The target is an ABM domain-containing protein from Actinomycetes.

Target sequence: MSMHETTTLLFRNTMRITDGHMAGFRAAVARAVAFAERHGPQLMVQTFVDEERMLAHSFQLYRDSDAVRAHWRLADPYIREVMEHCRVECFEVFGEPDADVVAGVRSALGDQCVPAFSPRVAGFVRFATAPGA

Starting nanobody, numbered sequentially: QVQLQESGGGLVQAGGSLRLSCAASAAPISKYIMGWYRQAPGKERAAAAAAGPDGGTYAADSVKGRFTISRDNAKNTVYLQMNSLKPEDTAVYYCAALTFFGAKGSYWGQGTQVTVSS

All structures and outcomes here are computed predictions, not laboratory measurements.

The mutant A59G+F100V ranks better than the starting design. In CDR3, F100 lies against target R69, W72, D100 and G104; valine keeps only W72 and G104, while the backbone of binder F101 gains a hydrogen bond to target W72. The smaller side chain may let the loop settle closer. Position 59 grazes target A99 before and after. This mutant becomes the parent.

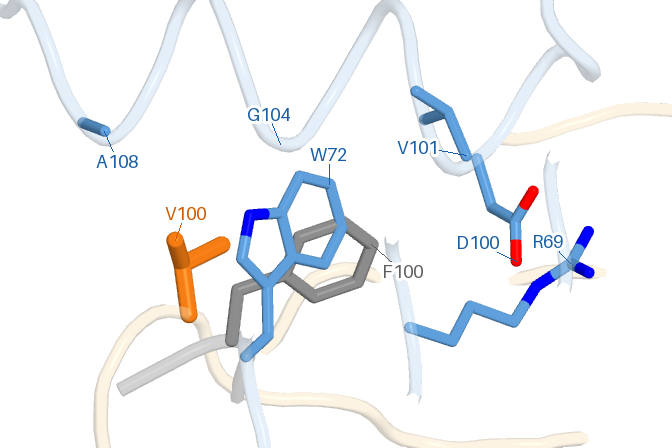
F100V beside target R69, W72, D100 and G104, with the old side chain gray, the new orange and the target blue. The close-ups each come from a single predicted structure, whose polar contacts are dashed; the text follows the consensus of the predictions, so the two can differ.

I33H+G59R+T99V ranks far worse, and the parent stands. No reliable bound structure emerges. In CDR1, I33 rests on target D100, A103 and G104, a patch that may not accept a polar ring, though either other swap could be responsible.

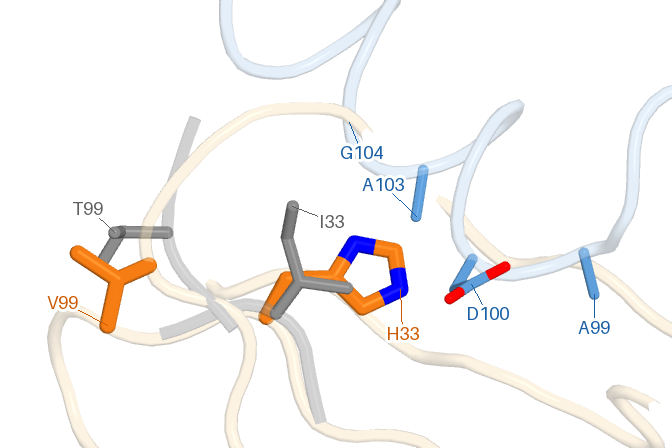
I33H and T99V overlaid on the parent's pose, with target A99, D100, A103 and G104.

F101Y+G102Q comes out ahead in the prediction and is carried forward. Tyrosine preserves the backbone hydrogen bond to target W72 and the packing against W72 and I79, though not A108. Where glycine only brushed the target, Q102 adds its own backbone bond to W72, plausibly securing the loop.

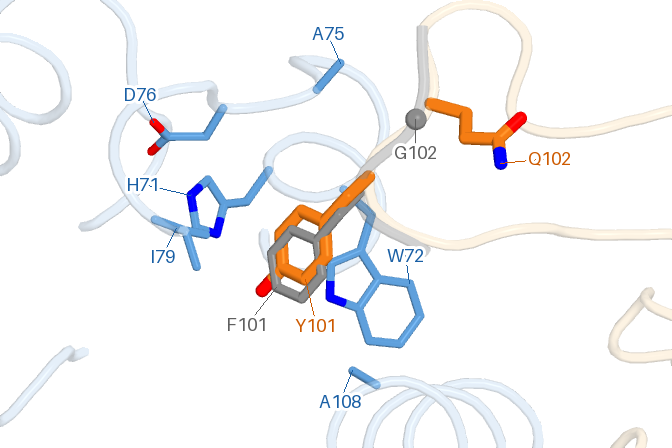
F101Y and G102Q near target H71, W72, I79 and A108.

I33V+G59A ranks level with the parent, which is retained. The shorter V33 keeps target A103 but gives up G104, position 59 still just skims target A99, and binder Y101 gains a hydrogen bond to target W72. Both positions seem to tolerate a methyl group more or less.

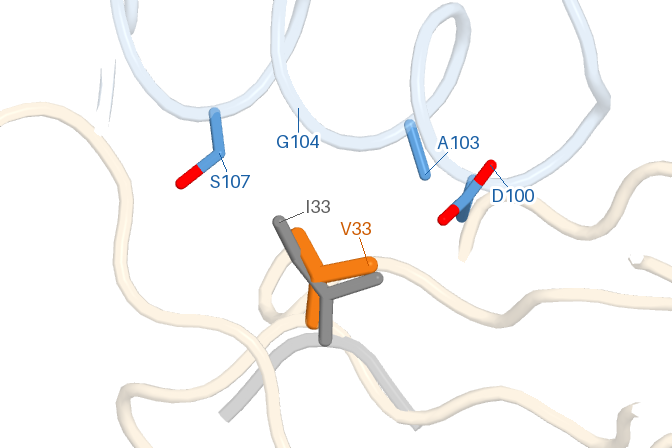
I33V facing target D100, A103, G104 and S107.

With P53T+G59A, predicted binding is essentially unchanged, and so is the parent. In CDR2, proline packs against target S107, whereas threonine, which carries a hydroxyl, hydrogen-bonds to it. The two interactions appear to be worth about the same.

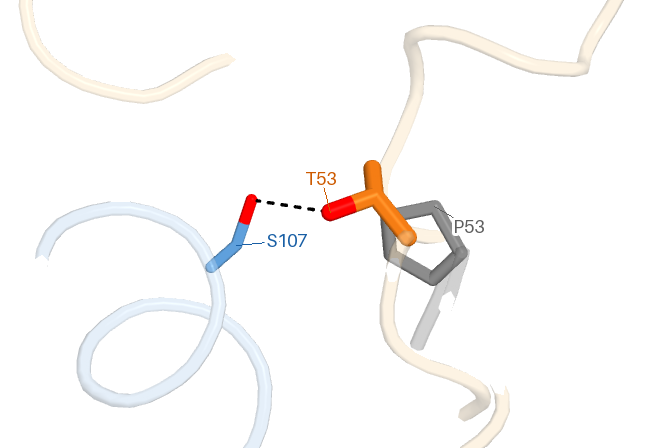
P53T next to target S107.

Y101N+Q102M is inferior by the score and is dropped. Asparagine merely grazes target W72 and R73, lacking the ring that covered W72 and I79. Methionine leans on W72, but both positions lose their backbone bonds to it, suggesting that side-chain choice also governs how the loop sits.

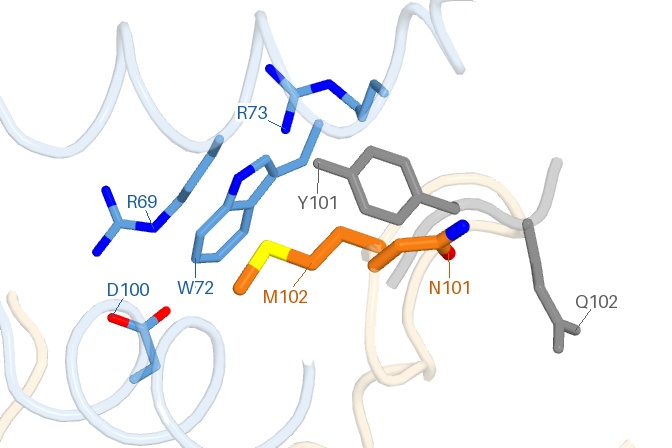
Y101N and Q102M with target R69, W72 and R73, the parent overlaid on the new pose.

For V100S+Y101F, predicted binding is much weaker, so the parent stays. Serine makes no lasting contact where valine fitted against target W72 and G104. F101 still meets W72 but loses the backbone bond and target I79. Since phenylalanine made both contacts in the first mutant, the small, polar serine is the likelier cause.

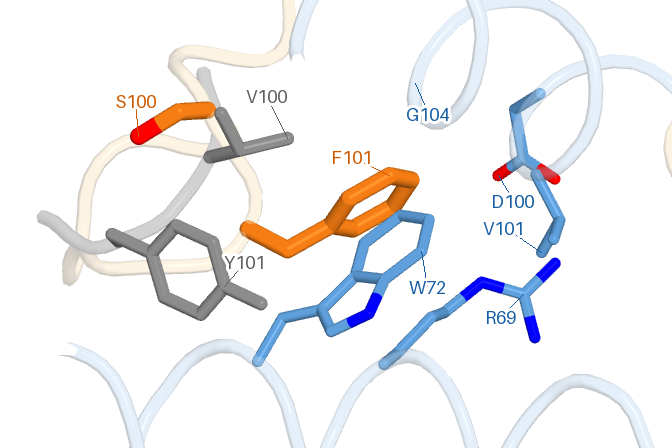
V100S and Y101F near target W72 and G104, the parent overlaid on the new pose.

G52S+Y58M falls far behind in the prediction and is discarded. The model finds no convincing placement. In the parent, Y58 of CDR2 spans target A99, V102, A103 and R106 and hydrogen-bonds to R106, while G52 lies just off target A103. Flexible methionine may replace the ring poorly, or serine may crowd the helix.

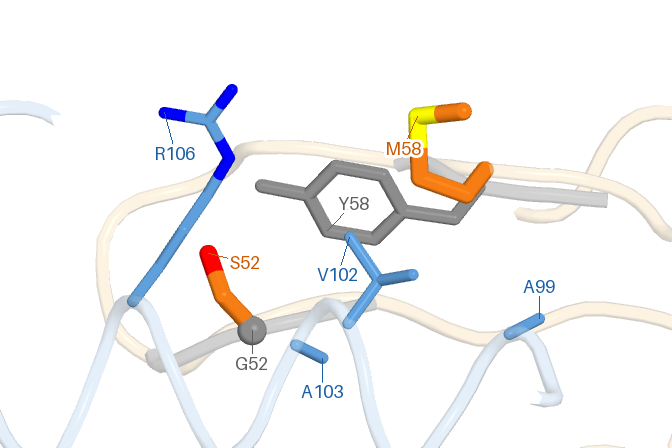
G52S and Y58M overlaid on the parent's pose, with target A99, V102, A103 and R106.

I33V+P53T+T99R is superior by the score and becomes the parent. As before, V33 retains target A103 and T53 hydrogen-bonds to target S107. Elsewhere, binder D54 forms a salt bridge with target R106, and binder Y101 reaches target A108. Position 99 has no stable contact as threonine or arginine. The first two swaps were each neutral alongside G59A, so the gain may reflect their combination or an indirect effect of R99.

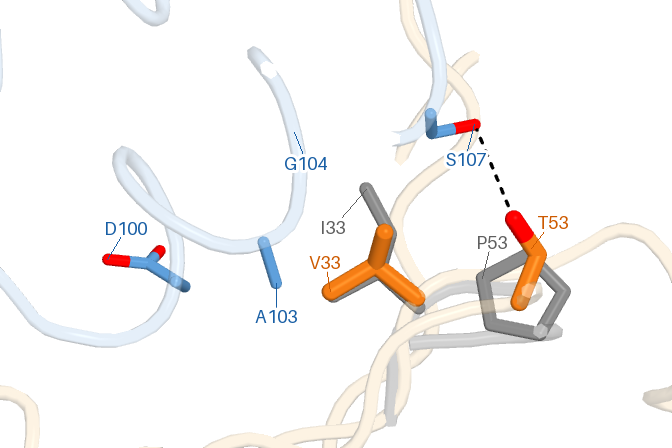
I33V and P53T along target D100, A103, G104 and S107.

Y58V+G59V+A103W ranks worse and is not kept. V58 still covers target A99, V102 and A103 but cannot reach R106, and the salt bridge from binder D54 disappears too. V59 remains marginal. Binder W103 packs on target A75, which alanine only skirted, but that apparently does not make up for releasing R106.

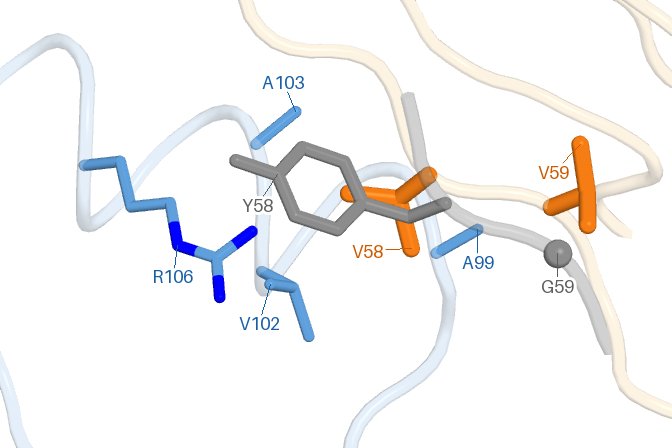
Y58V and G59V opposite target A99, V102, A103 and R106.

Y58F+A103Y ties with the parent in the prediction and does not replace it. Phenylalanine maintains all of the tyrosine's packing, including target R106, and loses only the hydrogen bond, so the ring seems to matter more than the hydroxyl. Binder Y103, like alanine, hardly engages target R73 and A75.

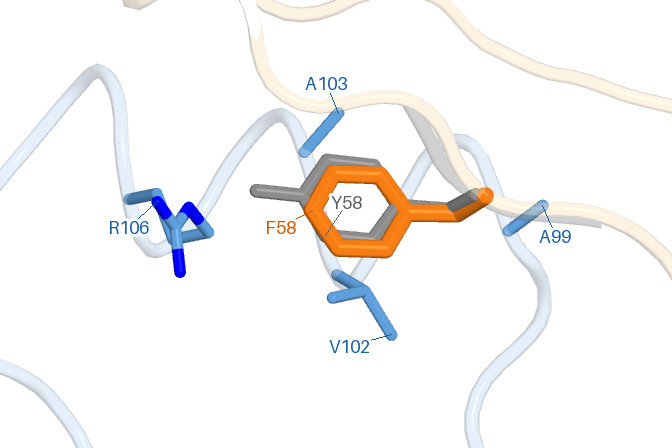
Y58F against target A99, V102, A103 and R106.

D54N+V100I+Y101L is far inferior by the score, leaving the parent in place. Uncharged N54 forfeits the salt bridge to target R106. I100 matches valine's contacts with target W72, G104 and A108. The parent's Y101 hydrogen-bonds to target H71 and nestles against H71, W72, I79 and A108; leucine scarcely reaches this site, and the backbone bonds from positions 101 and 102 vanish. The lost ring and lost charge are both plausible causes.

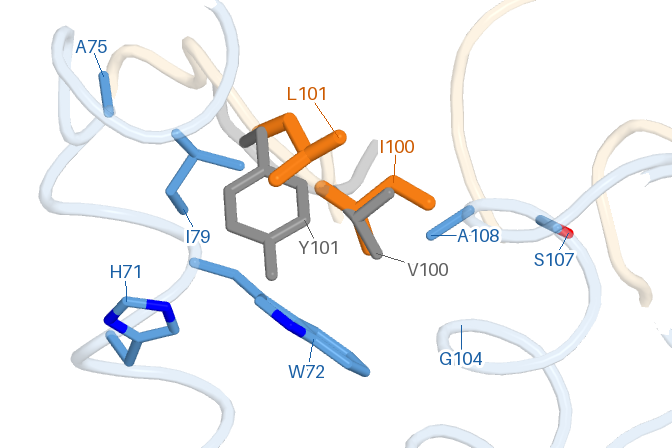
V100I and Y101L among target H71, W72, I79, G104 and A108.

Predicted binding is far weaker for A50Y+L98H+Q102I, which yields no dependable complex and is set aside. In the parent, A50 sits against target A99 and D100, probably with little room for tyrosine, while L98 packs on target W72 and Q102 bonds to its backbone. Any of the swaps could disturb the fit.

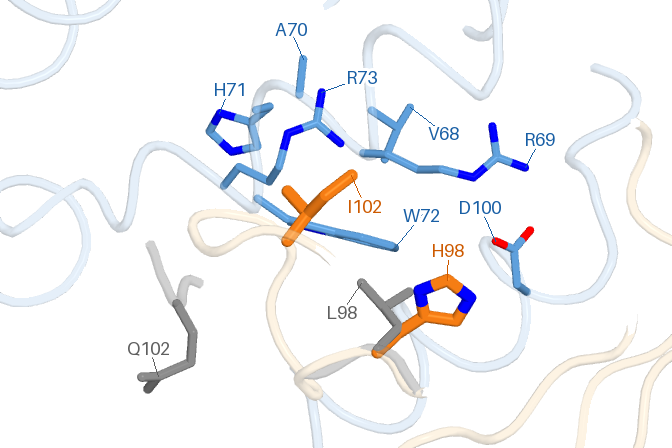
L98H and Q102I overlaid on the parent's pose, near target R69, H71, W72 and R73.

G52K+L98M also ranks far worse, without a trustworthy pose, and the parent remains. Methionine is a mild substitute for the leucine on target W72, whereas lysine puts a long, charged chain where glycine lay beside target A103. Both mutants with a side chain at 52 lose the pose, suggesting tight space, although neither isolates that swap.

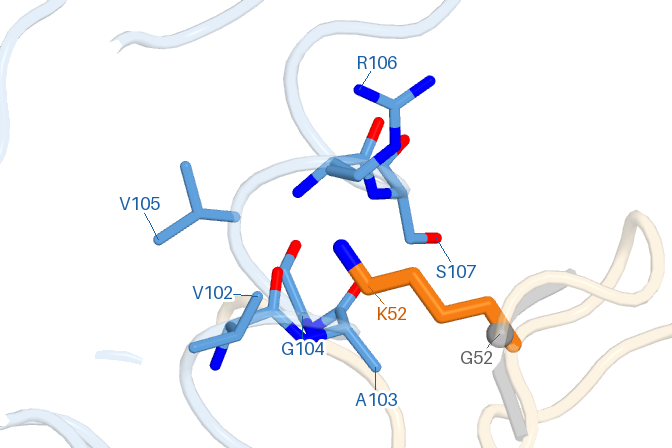
G52K overlaid on the parent's pose, beside target A103, R106 and S107.

V100A+A103V comes out far behind in the prediction and is not adopted. Alanine at 100 keeps target W72 but falls short of G104 and A108, while binder V103 only brushes target R73. Binder L98 also leaves W72, and binder D54 loses its salt bridge. As with serine, position 100 seems underfilled.

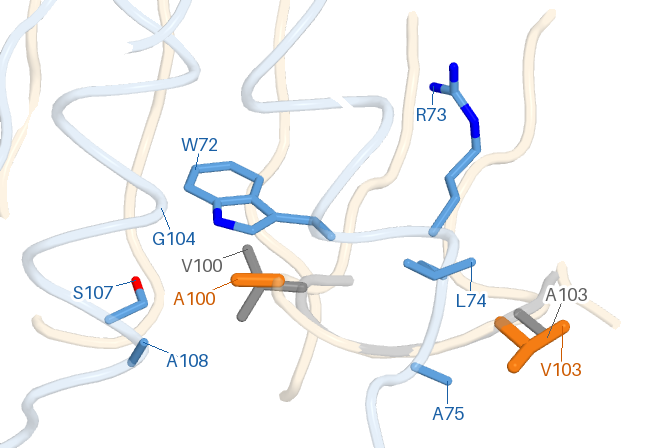
V100A and A103V with target W72, R73, G104 and A108.

The best design is therefore the parent carrying I33V+P53T+A59G+T99R+F100V+F101Y+G102Q, which ranks far better than the start and has a confidently predicted interface.

Final sequence: QVQLQESGGGLVQAGGSLRLSCAASAAPISKYVMGWYRQAPGKERAAAAAAGTDGGTYGADSVKGRFTISRDNAKNTVYLQMNSLKPEDTAVYYCAALRVYQAKGSYWGQGTQVTVSS

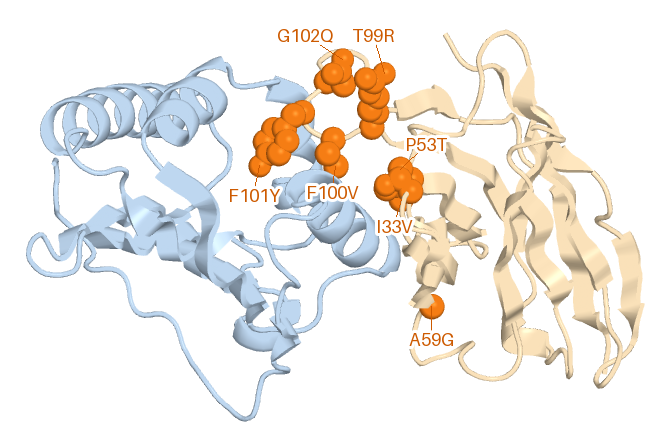
The final complex, target pale blue and binder pale orange, with side chains that differ from the start as orange spheres.

The predictions favor a binder that grips both target W72 and the helix from A99 to A108. Around W72, they favor a medium-sized hydrophobic residue such as valine at binder position 100, an aromatic ring at 101, and backbone hydrogen bonds from Y101 and Q102, with L98 alongside. Along the helix, they favor tyrosine or phenylalanine at 58, an acidic D54 facing target R106, valine or isoleucine at 33, and threonine or proline at 53. Framework Y37 and A47, never varied, meet target D100 and D98 respectively. Binder positions 59 and 103 appear to contribute little directly.

The swaps to avoid, with the caveat that none was tested alone, are those that shrink position 100 below valine, remove the ring at 58 or 101, neutralize D54, put histidine at 33, or enlarge the closely fitted A50 and G52.